A helical minibinder against a glutamine amidotransferase-related protein

The starting design is a 90-residue minibinder that sits against a patch of loops and strands on its target, a glutamine amidotransferase-related protein from Pseudomonadota, mainly through its third and fourth helices. All structures and binding effects described here are computed rather than measured, and may be mistaken.

Target sequence: MGAQLIATALGAEVYKGHVKEIGWSRLVLNNQGLASPLRHLENVHVLHWHGDTFDIPESAKRLAGSMYYPNQAFSVGLNILALQFHAEVDPHTFERWLIGHTAELNQAQVDILTLRQENTYYGKPLQEKANLLL

Starting binder sequence: NLDRRRKRVLRRVLRRYEPAAARELDLVAAHPIALGTLHHVLEAILSMPPGEARRFVDRHIDALLEGYPAVPPRVFEGIRRAFKKVIRDQ

Co-folded model of the target and the binder:
Amino acid sequence: MGAQLIATALGAEVYKGHVKEIGWSRLVLNNQGLASPLRHLENVHVLHWHGDTFDIPESAKRLAGSMYYPNQAFSVGLNILALQFHAEVDPHTFERWLIGHTAELNQAQVDILTLRQENTYYGKPLQEKANLLL
Amino acid sequence: NLDRRRKRVLRRVLRRYEPAAARELDLVAAHPIALGTLHHVLEAILSMPPGEARRFVDRHIDALLEGYPAVPPRVFEGIRRAFKKVIRDQ
């Protein structure tokens, strides 16, 4: 379940971030992130696609950040893992997603050709490692 | 090279405010994401109100300390101080 929805449900604020983050990059895992199921994502690129961010709920543990946002994942107890990034990207349908979001990508000045090319490198490794989270 | 440009910009600012951190910047530059974060923070605080800018610096530096324990904490703490001096001098 997405981190923004879970953060809101737990009373944490969701707000507009400083920059729109769209693209493939690695996570920055802290020690708690490395001790969690997210350890399987340590060495792969994940897909970021967000302009808002959130505060970590008081009852939660921060697990990961990115270059632009320290809050990309958190856990609540043993049963909830909340993710801001996309770990469930189907490499074969990614093109339809790019076409469906062309106006957003252009507005964010994101090069669609670069995203398409990067998906050929990063999509399958992410899919394989993300299966280990479940 | 973008990482070289980011490092050059950061080192120039650090030399002015925290020379020890400037001398050790290569320890951060070994981690391109951390270098990118620091460059992003430096650019962002130039257009923020001072109170917001200081909190922004703290959130990012705290996360970098957690995410890069192999970098001696003094380096990130020096950068924190330098960025707060940038905010003060605006």
């Amino acid at each position: 379940m997405g981190a923004q929805l879970i953060a809101t449900a737990l009373g944490a604020e969701v707000y507009k971030g400083h920059v729109k983050e769209i693209g493939w990059s690695r996570l920055v895992l802290n020690n708690q992130g490395l001790a969690s199921p997210l350890r399987h994502l340590e060495n792969v690129h994940v897909l970021h696609w967000h302009g808002d961010t959130f505060d970590i709920p008081e009852s939660a543990k921060r697990l990961a950040g990115s270059m632009y946002y320290p809050n990309q994942a958190f856990s609540v107890g043993l049963n909830i893992l909340a993710l801001q990034f996309h770990a469930e990207v189907d490499p074969h349908t990614f093109e339809r997603w790019l076409i469906g979001h062309t106006a957003e990508l252009n507005q964010a000045q994101v090069d669609i050709l670069t995203l398409r090319q990067e998906n050929t490198y990063y999509g399958k490794p992410l899919q394989e490692k993300a299966n280990l989270l479940l | 090279n973008l990482d070289r440009r980011r490092k050059r910009v950061l080192r120039r600012v650090l030399r002015r405010y925290e020379p020890a951190a400037a001398r050790e910047l290569d320890l951060v530059a070994a981690h391109p994401i951390a270098l990118g974060t620091l460059h992003h923070v430096l650019e962002a605080i130039l257009s923020m109100p001072p109170g917001e800018a200081r909190r922004f610096v703290d959130r990012h530096i705290d996360a970098l300390l957690e995410g890069y324990p192999a970098v001696p904490p003094r380096v990130f703490e020096g950068i924190r101080r330098a960025f707060k001096k940038v905010i003060r001098d605006q």

On binder helix 3, Ile33 lies against target Arg26, Val28 and Met67, and Thr37 hydrogen-bonds to the backbone of that methionine. Binder His40, Ala44, Met48 and Phe56 gather around target His18, with His40 also reaching target Val19 and Tyr68. On helix 4, His60 and Ala63 rest on target Pro70, while Glu66 engages target Asn30 and Arg62. The binder's own Tyr68, in the following loop, meets target Val28. Each variant is compared with its parent, the best design up to that point.

The replacement Ile33Leu greatly reduces predicted binding. Isoleucine fits against target Arg26, Val28 and Met67, whereas the leucine variant has no reliably modelled position on the target. Since the two side chains are equally large and both nonpolar, the position of the branch may be what matters.

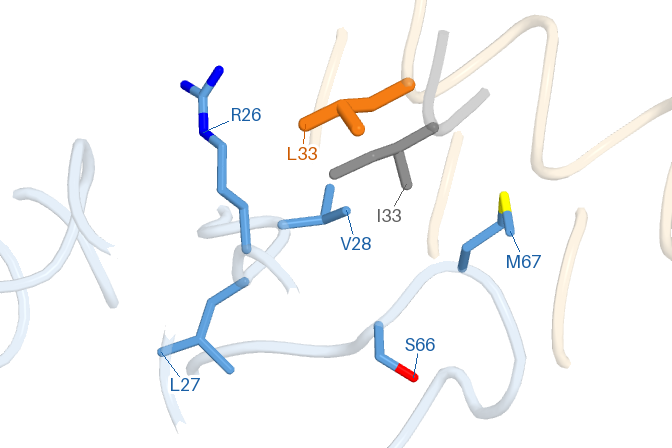
Ile33Leu near target Arg26, Val28 and Met67, with the old side chain in gray, the new one in orange and target residues in blue. These views use one predicted model apiece and draw its polar contacts as dashes; only those that persist from model to model count as bonds in the text.

Thr37Ile is expected to hurt badly. Isoleucine keeps the branched shape of threonine but lacks its hydroxyl, the likely source of the hydrogen bond to the target Met67 backbone. The binder's placement becomes uncertain.

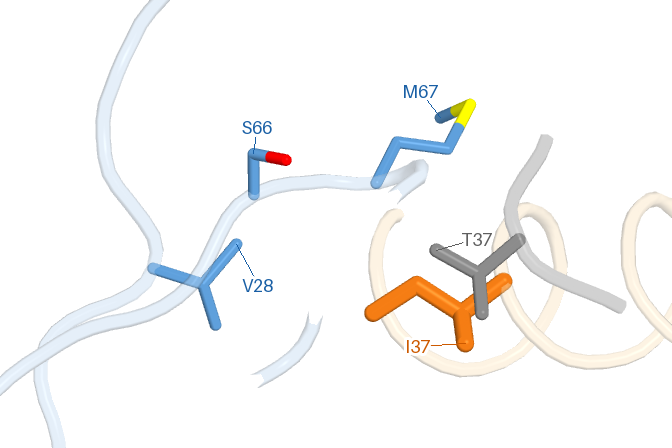
Thr37Ile with target Val28, Ser66 and Met67.

With Glu66Ile, predicted binding is sharply reduced. The glutamate forms a hydrogen bond with target Asn30 and a salt bridge with target Arg62. A hydrocarbon side chain can supply neither, and no well-defined complex emerges.

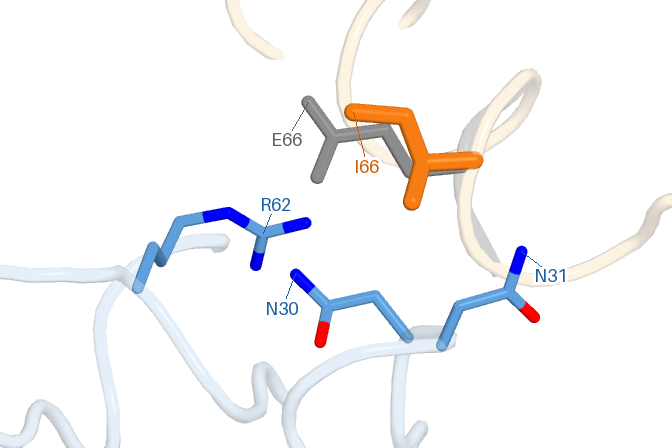
Glu66Ile, overlaid on the parent's pose, with target Asn30, Asn31 and Arg62.

Glu66Trp, at the same position, also reduces predicted binding by a wide margin, and leaves the pose in doubt. Tryptophan offers a broad surface and a hydrogen-bond donor, but these apparently cannot stand in for a negative charge beside target Arg62.

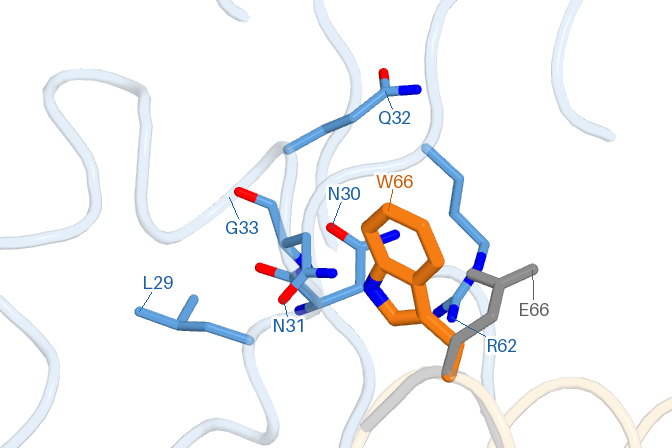
Glu66Trp, overlaid on the parent's pose, with target Leu29 through Gly33 and Arg62.

Ile33Glu is expected to hurt severely. Glutamate could in principle pair with target Arg26, yet no dependable arrangement is found. A charged group is probably a poor substitute for isoleucine against the nonpolar target residues Val28 and Met67.

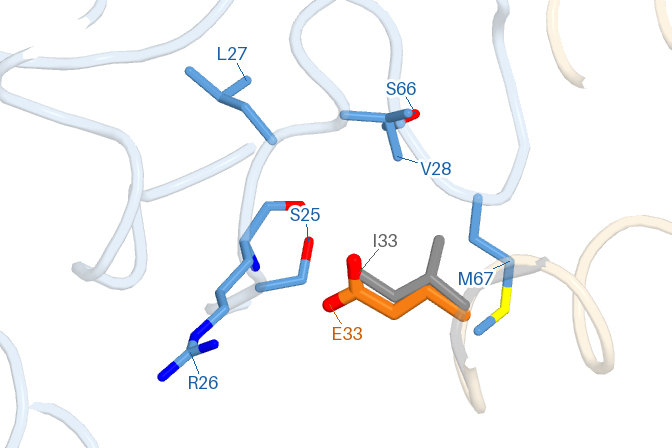
Ile33Glu, placed in the parent's pose, near target Arg26, Val28 and Met67.

For Arg59Ile, on helix 4, predicted binding is much reduced. Arginine only grazes target Pro70, and isoleucine settles against it more fully, so the contacts do not explain the loss.

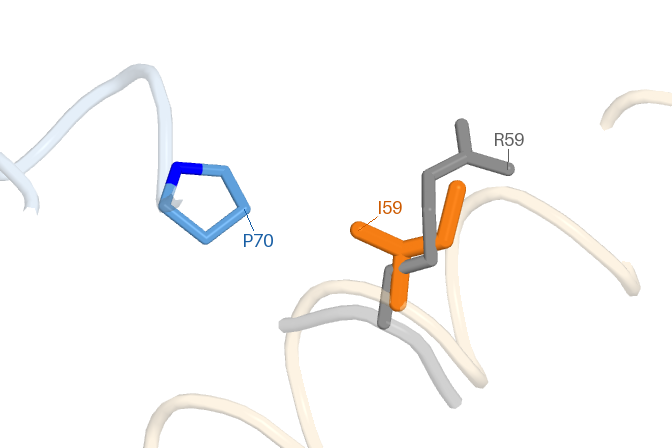
Arg59Ile beside target Pro70.

Thr37Leu strongly reduces predicted binding, and the complex is again poorly defined. Two differently shaped nonpolar residues have now fared alike here, which supports the inference that the hydrogen bond to the target Met67 backbone is important.

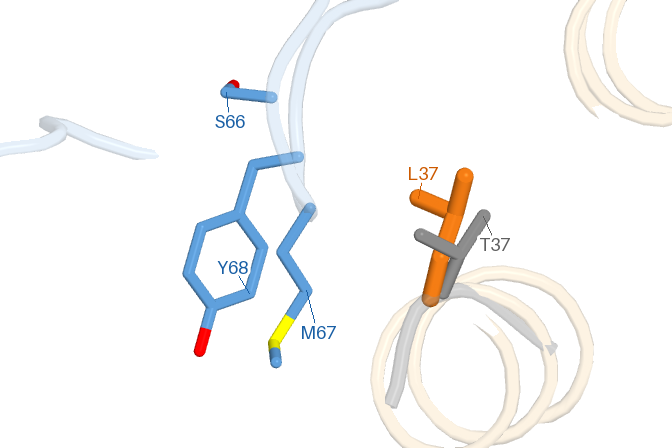
Thr37Leu, superimposed on the parent's pose, with target Ser66, Met67 and Tyr68.

Pro32Gln, on helix 3, is expected to hurt a great deal. The proline makes only glancing contact with target Met67, yet without it the binder cannot be placed with confidence. Its rigid ring may help shape the backbone next to binder Ile33.

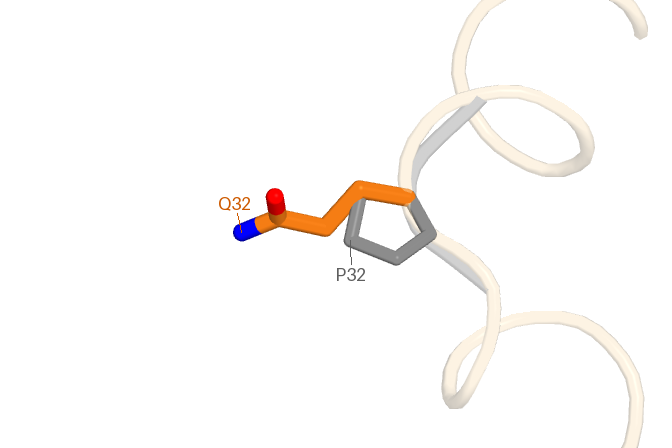
Pro32Gln, overlaid on the parent's pose, with no target residue near enough to draw.

Ala63Ile leaves predicted binding far below the parent's. Alanine's methyl group rests on target Pro70, and the variant has no settled pose. There may be too little room for a larger, branched side chain.

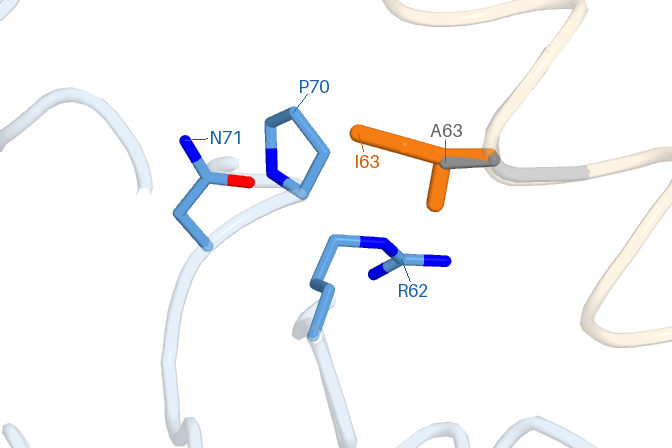
Ala63Ile, placed in the parent's pose, with target Arg62, Pro70 and Asn71.

Met48Thr, in the loop after helix 3, greatly reduces predicted binding. The long, flexible methionine reaches target His18, and threonine is perhaps too short to do so, although the variant's placement is too uncertain to tell.

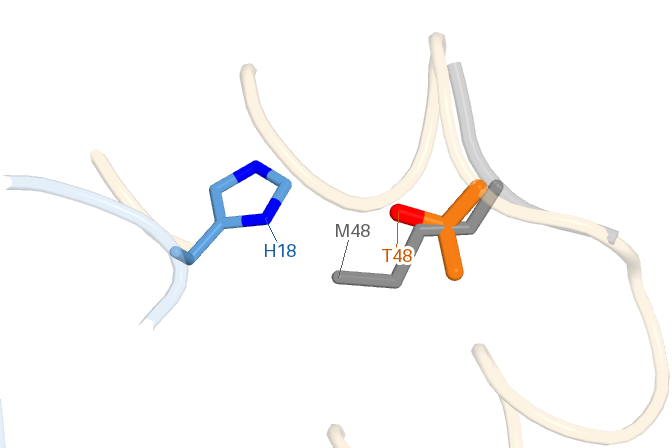
Met48Thr, superimposed on the parent's pose, beside target His18.

Ala30Arg, on helix 2, improves predicted binding. Neither alanine nor arginine makes a consistent contact with the target, so the contacts leave the gain unexplained. An indirect effect on the helix or on surface charge is possible. This variant replaces the starting design as the parent.

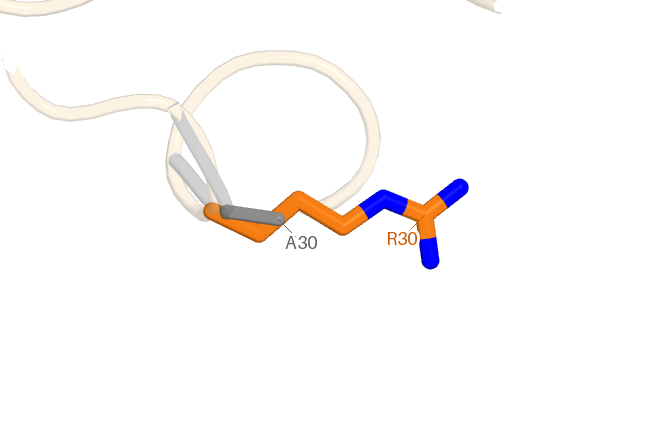
Ala30Arg, with no target residue near enough to draw.

In the new parent, Tyr68Ile is expected to hurt heavily. The binder's tyrosine lies against target Val28, and with isoleucine the pose becomes unreliable. Nonpolar character alone seems insufficient at this loop position.

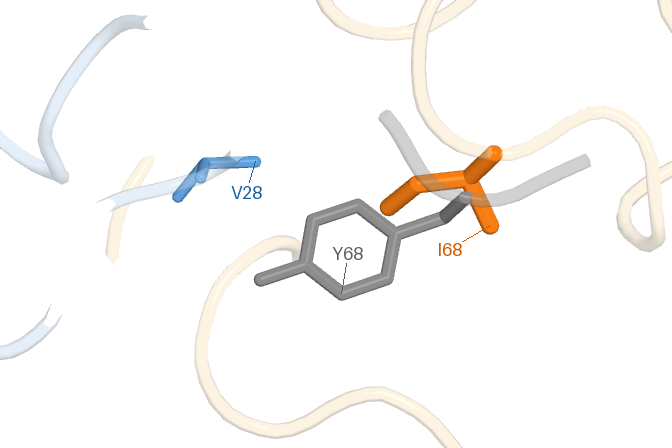
Binder Tyr68Ile beside target Val28.

With Tyr68Phe, predicted binding is again sharply reduced and the complex ill-defined. Phenylalanine keeps the ring and drops only the hydroxyl, which points to a role for that group. The tyrosine's contact with target Val28 does not reveal what that role is.

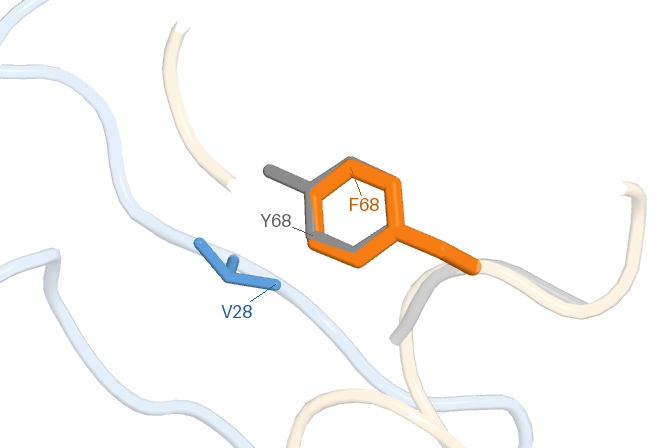
Binder Tyr68Phe beside target Val28.

Arg6Gln, on helix 1, brings a large reduction in predicted binding. The arginine merely brushes target Met67 and Tyr68, too little to explain why the variant lacks a clear pose. Its charge or length may matter indirectly.

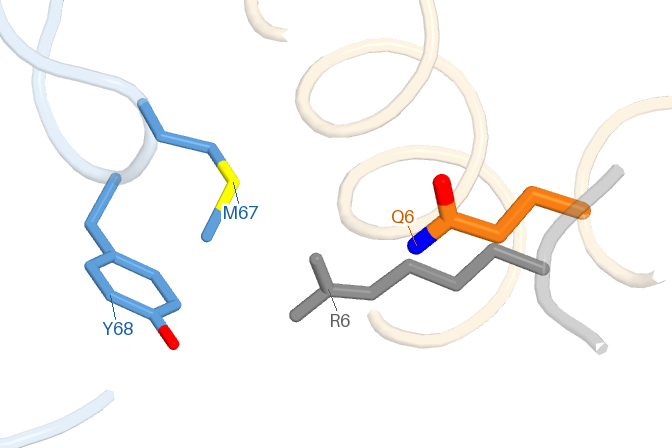
Arg6Gln with target Met67 and Tyr68.

Gly67Phe, at the end of helix 4, greatly improves predicted binding. Glycine scarcely reaches target Val28 and Leu29, whereas phenylalanine nestles among target Val28, Leu29, Asn30, Arg62, Ala64, Gly65 and Pro70. Next door, binder Glu66 also gains close packing against target Asn30. The ring appears to fill a hollow that glycine leaves empty, burying nonpolar surface beside the existing polar contacts. The replacement is carried forward together with Ala30Arg.

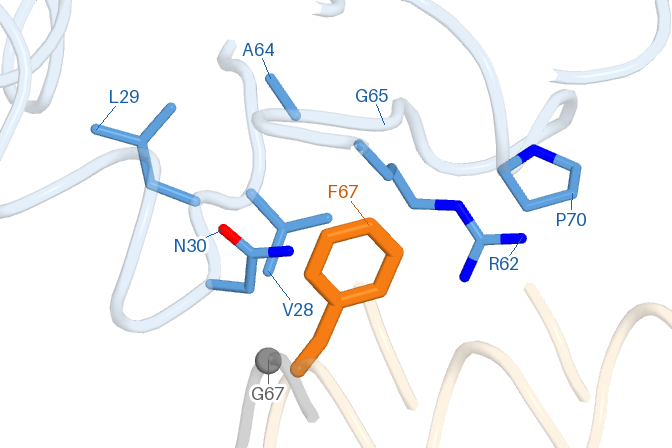
Gly67Phe with target Val28, Leu29, Asn30, Arg62, Ala64, Gly65 and Pro70.

Ile33Glu, repeated in this parent, reduces predicted binding. This time the glutamate forms a salt bridge with target Arg26 and stays against target Val28, but the contact with target Met67 is lost. The ion pair apparently does not repay the lost packing and the cost of partly burying a charge. The penalty is milder than before, perhaps because the two retained replacements help hold the binder in place.

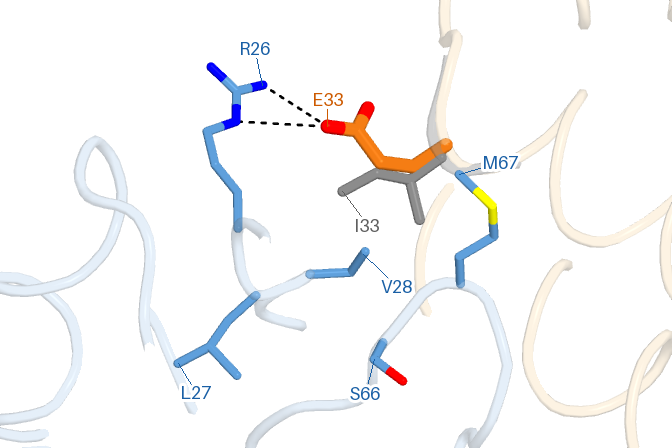
Ile33Glu with target Arg26, Val28 and Met67.

Pro69Glu, in the loop after helix 4, leaves predicted binding essentially unchanged. Proline only skims target Asn31, while glutamate hydrogen-bonds to it. Such a bond may be worth little when water can satisfy both partners equally well. The parent is kept.

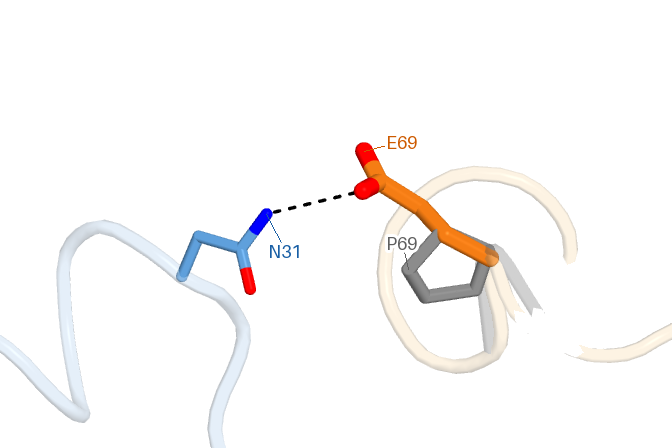
Pro69Glu beside target Asn31.

The best design overall is Ala30Arg/Gly67Phe, with a confidently modelled interface and predicted binding greatly improved over the start.

Final binder sequence: NLDRRRKRVLRRVLRRYEPAAARELDLVARHPIALGTLHHVLEAILSMPPGEARRFVDRHIDALLEFYPAVPPRVFEGIRRAFKKVIRDQ

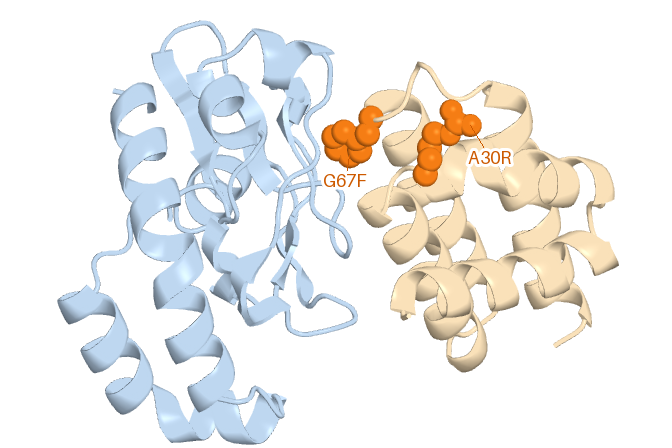
The whole final complex, with the target in pale blue, the binder in pale orange and the Ala30Arg/Gly67Phe side chains as orange spheres.

Against this target, the predictions favor a phenylalanine at binder position 67, seated among target Val28, Arg62, Pro70 and their neighbours. They also favor two polar anchors: glutamate at 66 for target Asn30 and Arg62, and threonine at 37 for the target Met67 backbone. Among the side chains compared, packing is best served by isoleucine at 33 against target Val28 and Met67, methionine at 48 against target His18, a small alanine at 63 against target Pro70, and tyrosine, with its hydroxyl, at 68 against target Val28. Binder His40, Ala44, Phe56 and His60 complete the interface, but alternatives to them are untested.

The predictions also prefer binder Arg6, Arg30, Pro32 and Arg59, although these touch the target lightly or not steadily at all. They argue against swapping the polar anchors for hydrophobic residues, enlarging position 63, shortening position 48, or placing leucine or a negative charge at 33. An added salt bridge or hydrogen bond is not in itself expected to help, particularly when it comes at the expense of nonpolar packing.